Target, a DUF104 domain-containing protein from Deinococcus (possibly a single domain of it): MVLKTEVYRGKTIEVRAVAAHEPEVVGSGVVGSMVEVLIDGQATAGPQPLPTLDVMEIYLQSARNHIDHTQ

Starting design, an 80-residue minibinder: SLISASYFRGFSIEGLHFHIDIAELLVRRYFADEHPELLRRVERIKRAYETADDGEKREILEELKGVYIEIFRLFAEREQ

Here is the predicted structure of the unmutated complex.
């Protein structure tokens, strides 16, 4: 399930929930699932925890930085 | 802490800059004021990465895993 999408410098960034998995909750009970970040459909660094919804903006910014680094 | 076992399977030299950037953004956004030593640790890693050869990149990757364990331990503590 796509949680967020953005077009940045002609590339599509997606943040997707890791579907239908049991939560890999670490110590908090807050994060029920993992997300992955894709640039033009290519996974970047594998599944990432989402401890709060605010962290999604961190993953978007990291994807923007990666696009800037590669052009 | 399950992130240490499962999460680090995806860490790679090829993605190292991406992993460093995420760590910095998380620390600056959530922990720099309360945990300035964690910010300094990330800053040292960033500086080391700028000139790292392949062997140094492997060392940076291992140090970065320690940073990530601390980041997500701190998120867990906030929920208490």
């Amino acid at each position: 399930m796509v949680l967020k999408t953005e077009v940045y410098r002609g590339k599509t960034i997606e943040v997707r929930a890791v579907a239908a998995h049991e939560p890999e909750v670490v110590g908090s009970g807050v994060v029920g699932s993992m997300v992955e970040v894709l640039i033009d459909g290519q996974a970047t660094a594998g599944p990432q925890p989402l401890p709060t919804l605010d962290v999604m903006e961190i993953y978007l910014q990291s994807a923007r930085n990666h696009i800037d680094h590669t052009q | 802490s399950l992130i240490s076992a499962s999460y680090f399977r995806g860490f790679s030299i090829e993605g190292l800059h991406f992993h460093i950037d995420i760590a910095e953004l998380l620390v600056r956004r959530y922990f720099a004021d309360e945990h300035p030593e964690l910010l300094r640790r990330v800053e040292r890693i960033k500086r080391a990465y700028e000139t790292a050869d392949d062997g140094e990149k492997r060392e940076i990757l291992e140090e970065l895993k320690g940073v990530y364990i601390e980041i997500f331990r701190l998120f867990a503590e906030r929920e208490q």

The site comprised a helical stretch of the target from Asp54 to His69, strand residues Val37, Thr44 and Ala45, and loop residues including Gln48, Pro49 and Pro51. The binder's first helix lay along the helical stretch, and its third helix reached the prolines. All structures and effects on binding were computed, not measured.

## Design 1: Leu25→Asn/Phe75→Met

Binder Leu25 (helix 1) lay against target Ile58, Gln61 and Ser62, and Phe75 (helix 3) against target Pro51 and Val55. Relative to the starting design, the predicted outcome was a loss. Asn25 retained Ile58 and hydrogen-bonded to Ser62, while Met75 retained only Pro51. Reduced nonpolar contact at either position may have been responsible.

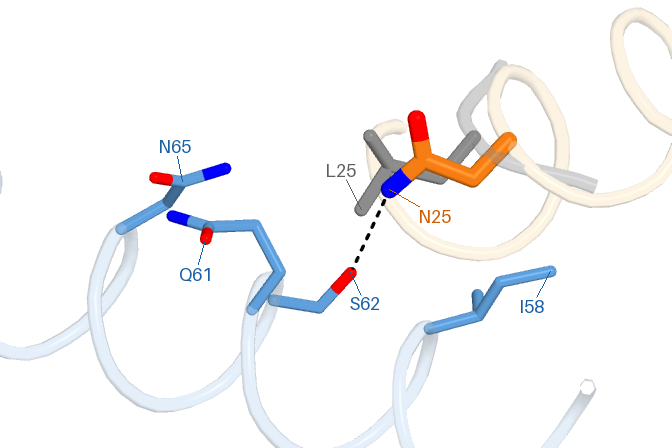
Leu25→Asn beside target Ile58, Gln61, Ser62 and Asn65, with the old side chain gray, the new one orange and target residues blue. Dashes in these pictures mark polar contacts in a single prediction; a bond that most other predictions lack is treated as absent in the text.

## Design 2: Asp21→His/Arg29→Leu

In helix 1, binder Asp21 hydrogen-bonded to target Ser62 and Asn65, and Arg29 touched target Ile58. The predicted verdict was a severely impaired binder. No reliable binding arrangement emerged. Histidine may have been too bulky for its position, but the two substitutions could not be separated.

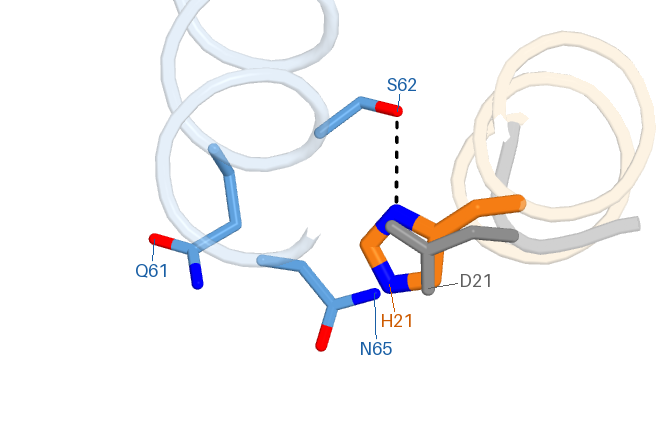
Asp21→His with target Gln61, Ser62 and Asn65.

## Design 3: Asp21→Ser

Binder Asp21, the partner of target Ser62 and Asn65, was next replaced alone. Bearing serine, the binder was predicted to bind more strongly, and it became the current lead. Ser21 kept both hydrogen bonds. Binder Phe18 gained contact with target Ala63, and binder His17 traded its hydrogen bond to target His66 for contacts with Asn65 and His69. A small, neutral hydroxyl probably satisfied the same partners without the cost of burying a charge.

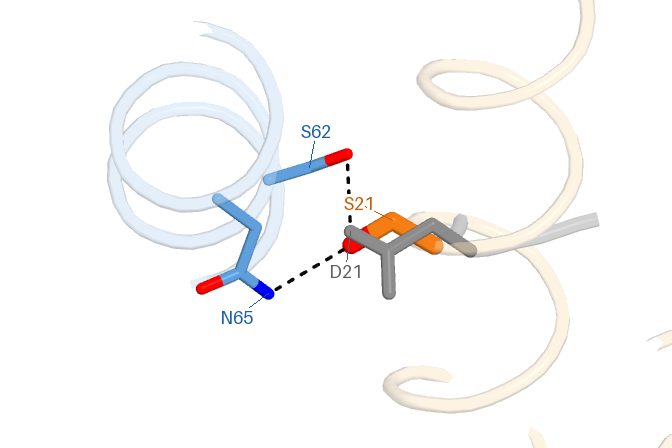
Asp21→Ser with target Ser62 and Asn65.

## Design 4: Ile22→Val

Binder Ile22 (helix 1) rested against target Tyr59, and its backbone hydrogen-bonded to target Ser62. Following the substitution, predicted binding was enhanced, and this design became the current lead. Val22 preserved both interactions, while binder Tyr7 lost contact with target Pro47 and binder Leu25 with target Ser62. The contacts did not explain the gain, though the shorter side chain may have fitted a tight space better.

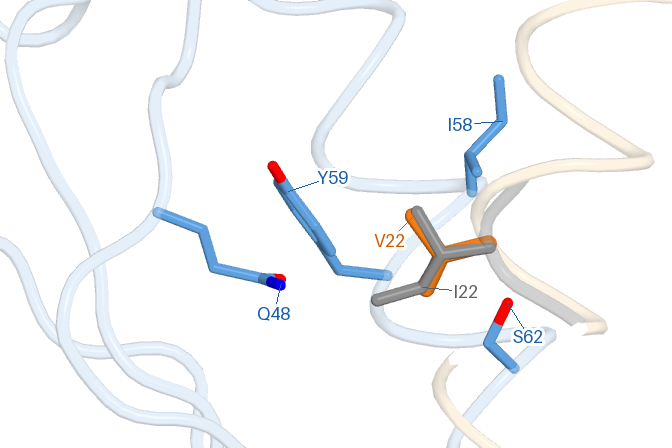
Ile22→Val with target Gln48, Ile58, Tyr59 and Ser62.

## Design 5: Phe11→Pro/Phe18→Asp

Binder Phe11, in a loop, only grazed target Gln48, whereas Phe18 (helix 1) sat among target Val37, Thr44, Ala45, Ser62, Ala63 and His66. Against the current lead, the computed outcome was a large loss. The complex could not be modelled with confidence. A charge in that largely nonpolar pocket was the likelier cause, although proline could also have distorted the loop.

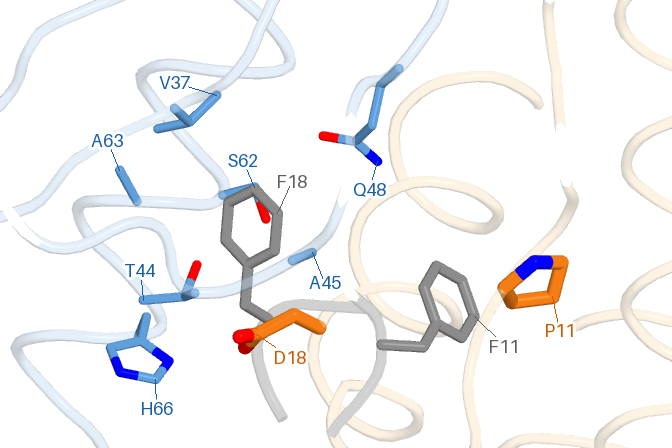
Phe11→Pro/Phe18→Asp with target Val37, Thr44, Ala45, Gln48, Ser62, Ala63 and His66.

## Design 6: Leu2→Ile/Phe72→Tyr

Binder Leu2, in a loop, brushed target Pro49, and Phe72 (helix 3) lay against the same proline. The variant was predicted to be a roughly equivalent binder and was not adopted. Ile2 made no lasting contact, while Tyr72 still met Pro49, suggesting that either aromatic ring could cover it.

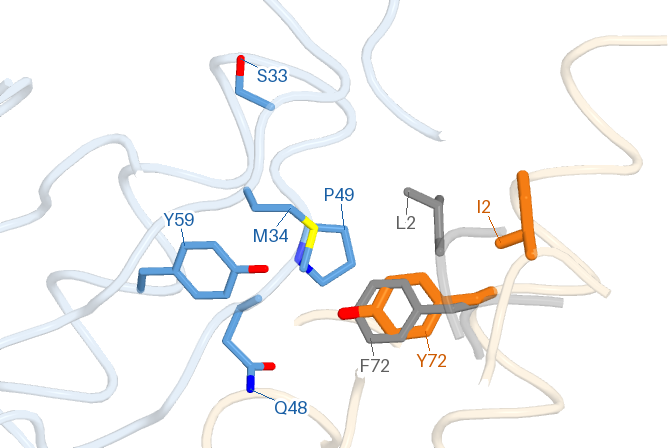
Leu2→Ile/Phe72→Tyr with target Ser33, Met34, Gln48, Pro49 and Tyr59.

## Design 7: Val22→Arg

Binder Val22 contacted target Tyr59 and, through its backbone, Ser62. With arginine there, the binder was expected to bind less strongly than the current lead. Arg22 kept those contacts and hydrogen-bonded to target Gln48, and binder Arg9 gained a backbone hydrogen bond with target Gly46. However, binder Ser21 lost its bond to Ser62. The long, charged side chain probably crowded a position suited to a compact one.

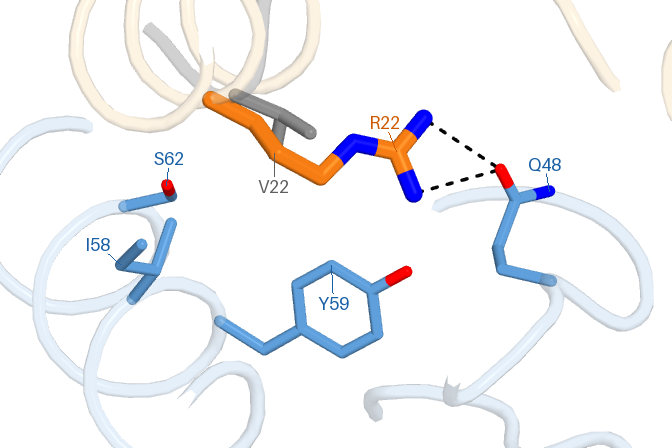
Val22→Arg with target Gln48, Ile58, Tyr59 and Ser62.

## Design 8: Ser21→Ala/Phe75→Trp

Binder Ser21 hydrogen-bonded to target Ser62 and Asn65, and Phe75 touched target Pro51. After these substitutions, predicted binding was sharply reduced, and the binder could not be placed reliably. Removal of the hydroxyl, the bulk of tryptophan, or both could have accounted for this.

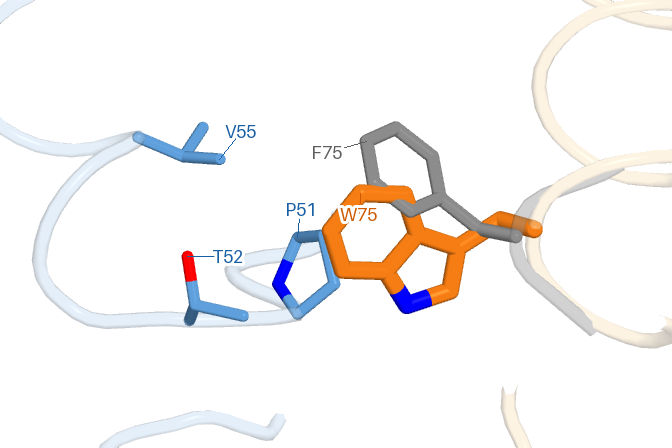
Phe75→Trp, laid onto the earlier design's pose, with target Pro51, Thr52 and Val55.

## Design 9: Leu25→Tyr

In the current lead, binder Leu25 lay against target Ile58 and Gln61. The modelled outcome for tyrosine was a large loss. Tyr25 additionally reached target Ser62 and hydrogen-bonded to Asn65, but binder Ser21 lost its bonds to both. The ring apparently intruded on its neighbor's partners, so added contacts did not mean a better fit.

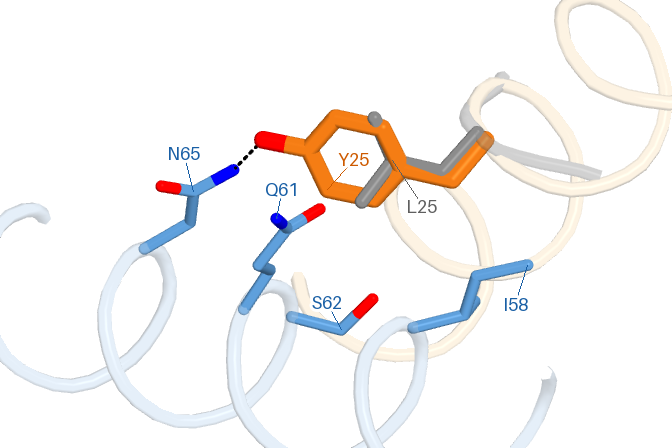
Leu25→Tyr with target Ile58, Gln61, Ser62 and Asn65.

## Design 10: Phe11→Met

Binder loop residue Phe11 had only marginal contact with target Gln48. The computed verdict was an essentially equivalent binder, and the current lead stood. Met11 made no persistent contact with the target, suggesting that the ring had contributed little.

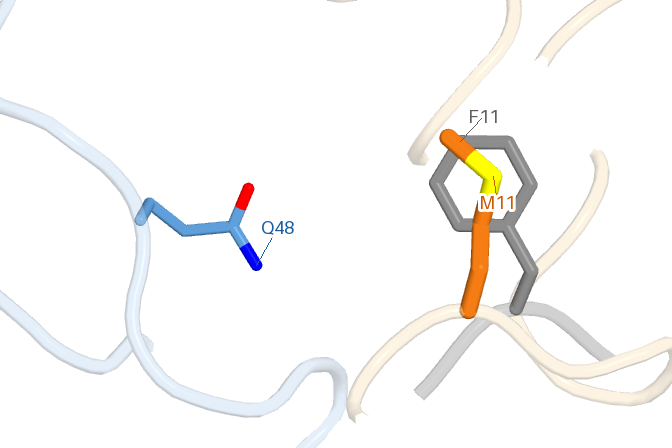
Phe11→Met with target Gln48.

## Design 11: Leu25→Met/Arg29→Ala

Binder Leu25 touched target Ile58 and Gln61, while Arg29 touched Ile58 and formed a salt bridge with target Asp54. Carrying both substitutions, the binder was predicted to bind less strongly. Met25 kept the leucine's contacts, but Ala29 scarcely reached Ile58 and could not pair with Asp54. The missing salt bridge was a plausible cause, though it was not tested alone.

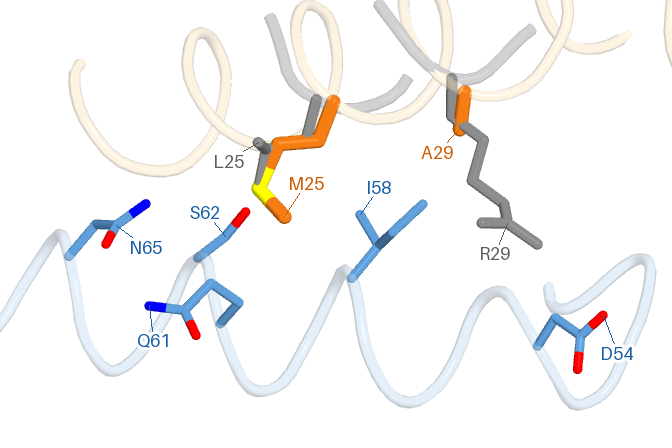
Leu25→Met/Arg29→Ala with target Asp54, Ile58, Gln61, Ser62 and Asn65.

## Design 12: Leu25→Lys/Tyr49→Phe

Binder Leu25 met target Ile58 and Gln61, and binder Tyr49 (helix 2) lay against target His69 and hydrogen-bonded to it. Following the substitutions, predicted binding was about the same, and neither was kept. Lys25 retained both contacts, presumably through its aliphatic stem. Phe49 still touched His69, and the hydrogen bond appeared dispensable in this combination.

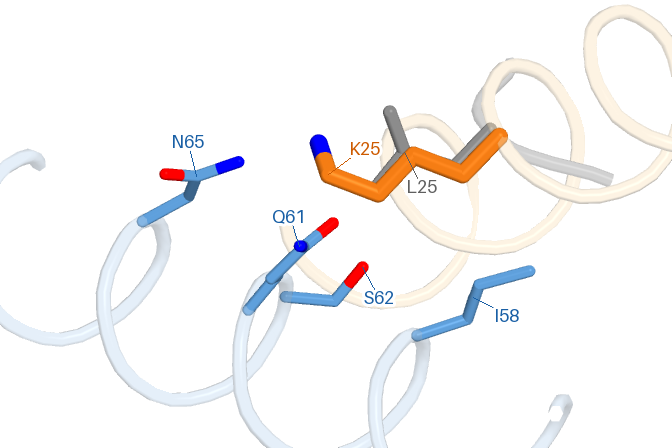
Leu25→Lys with target Ile58, Gln61, Ser62 and Asn65.

## Design 13: Leu25→Trp

Binder Leu25, adjoining target Ile58 and Gln61, was replaced alone. Compared with the current lead, the predicted result was a large loss. Trp25 touched the same residues, so the contacts offered no explanation. Taken with the tyrosine variant, the result suggested that large rings fit poorly against this part of the target helix.

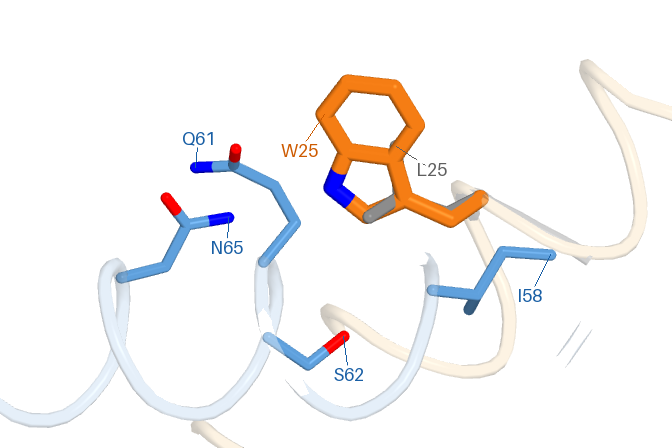
Leu25→Trp with target Ile58, Gln61, Ser62 and Asn65.

## Design 14: Phe18→Met

Binder Phe18 occupied the pocket between target Val37, Thr44 and Ala45 on one side and Ser62, Ala63 and His66 on the other. The variant was modelled as a greatly impaired binder. Met18 reached the same residues, but binder Tyr49 lost its interactions with target His69, and binder His17 its contact with target Asn65. The rigid ring probably filled the pocket and positioned the binder in a way that flexible methionine could not.

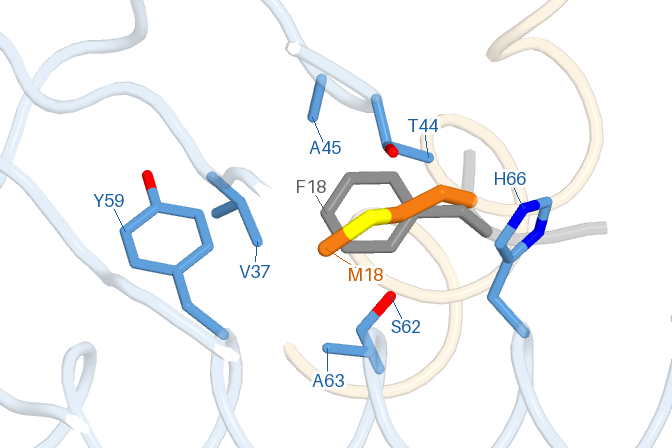
Phe18→Met with target Val37, Thr44, Ala45, Tyr59, Ser62, Ala63 and His66.

## Design 15: Gly15→Ser/Tyr68→Lys

Binder Gly15 (helix 1) lightly touched target His66, and Tyr68 (helix 3) lightly touched target Gln48. With both replaced, the binder was predicted to bind more strongly, and it became the current lead. Ser15 grazed target Thr44 and His66, Lys68 hydrogen-bonded to Gln48, and binder Arg9 gained a backbone hydrogen bond with target Gly46. Better anchoring of the target loop, or a steadier helix without glycine, may have helped, but neither substitution was isolated.

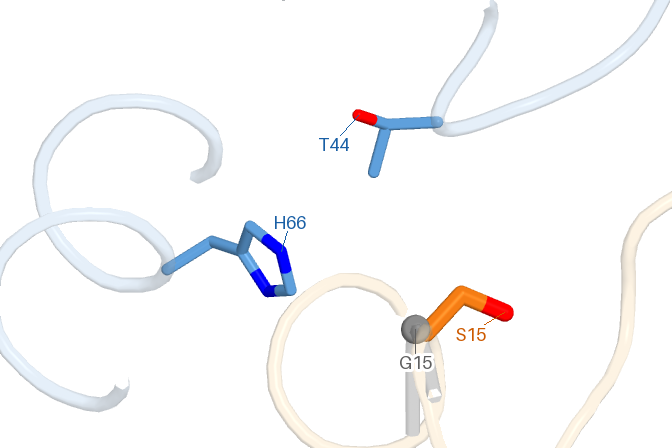
Gly15→Ser with target Thr44 and His66.

## Design 16: Glu14→Lys/Leu25→Lys

In helix 1, binder Glu14 skimmed target His66, and Leu25 contacted target Ile58 and Gln61. After the substitutions, predicted binding fell below that of the current lead. Both lysines kept the earlier contacts, leaving the loss unexplained. Lys25 had been tolerated in design 12, so the charge reversal at position 14, the combination or the changed background may have mattered.

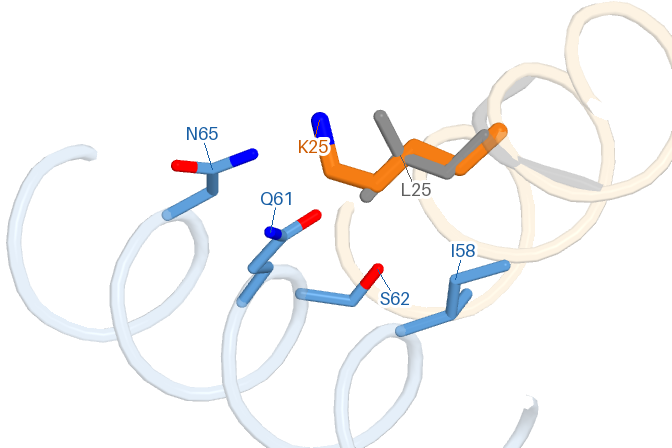
Leu25→Lys with target Ile58, Gln61, Ser62 and Asn65.

## Design 17: Glu79→Ala

Binder Glu79, at the end of helix 3, made glancing contact with target Pro51. The predicted outcome was no appreciable change, and the current lead was retained. Ala79 had no stable contact with the target, consistent with a peripheral position.

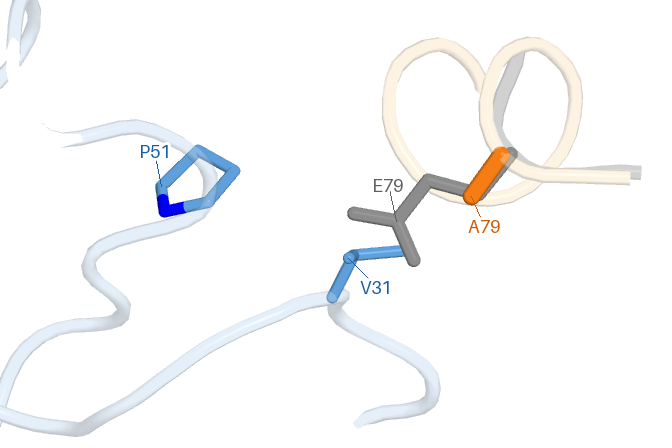
Glu79→Ala with target Val31 and Pro51.

## Design 18: Glu14→Lys/His19→Gln

Binder Glu14 brushed target His66, and His19 (helix 1) rested against target Ala45. The variant was computed to be about equivalent and was not carried forward. Lys14 still brushed His66, while Gln19 only grazed Ala45 and target Gln48. Both positions seemed tolerant, which argued against Lys14 alone explaining design 16.

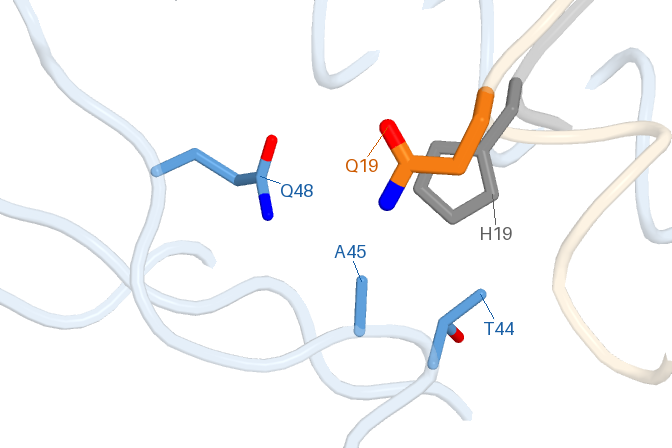
His19→Gln with target Thr44, Ala45 and Gln48.

## Design 19: Ala5→Glu

Binder Ala5, in a loop, had no consistent contact with the target. Bearing glutamate, the binder was predicted to bind with about the same strength, and the current lead was kept. Glu5 also stayed clear of the target, which probably explained why the added charge mattered little.

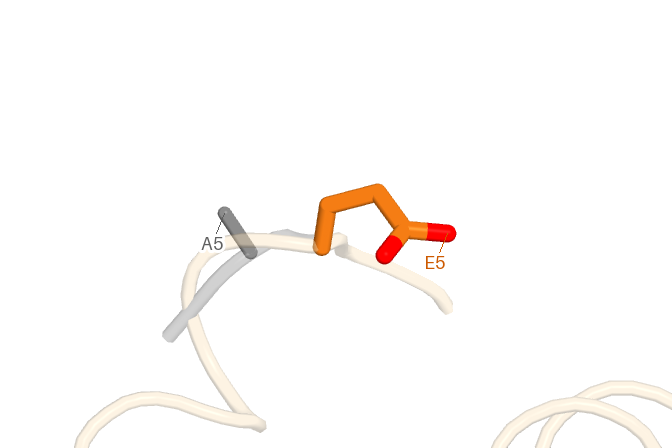
Ala5→Glu, with no target residue close enough to be drawn.

## Final design and requirements of the site

The best design overall was design 15, carrying Gly15→Ser/Asp21→Ser/Ile22→Val/Tyr68→Lys. It was predicted to bind far better than the starting design, with a confidently modelled interface.

Final sequence: SLISASYFRGFSIESLHFHISVAELLVRRYFADEHPELLRRVERIKRAYETADDGEKREILEELKGVKIEIFRLFAEREQ

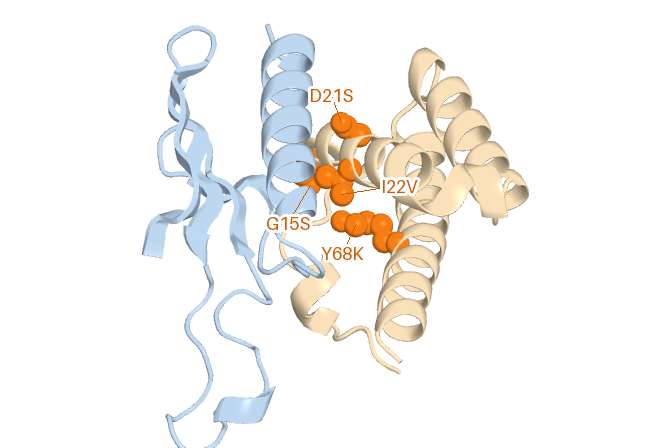
The final complex, with the target pale blue, the binder pale orange and side chains that differ from the start shown as orange spheres.

The predictions favored an interface centered on the binder's first helix. It needed phenylalanine at position 18 for the pocket between the target's strands and helix, a small, neutral hydrogen-bonding residue at 21 for target Ser62 and Asn65, and compact valine at 22 against target Tyr59. Leucine at 25 suited target Ile58 and Gln61, with lysine tolerated in only one of two combinations.

Support from paired substitutions was less direct. It favored arginine at binder position 29 for target Asp54, aromatic rings at 72 and 75 over target Pro49 and Pro51, and serine at 15 together with lysine at 68, the latter reaching target Gln48. Binder Tyr7, His17, Leu26 and Tyr30 also lined the interface but were not varied, while positions 2, 5, 11 and 79 accepted some change.

The predictions argued against replacing the ring at binder position 18, placing a long, charged residue at 22 or a large ring at 25, and adding contacts at the expense of Ser21's hydrogen bonds to the target.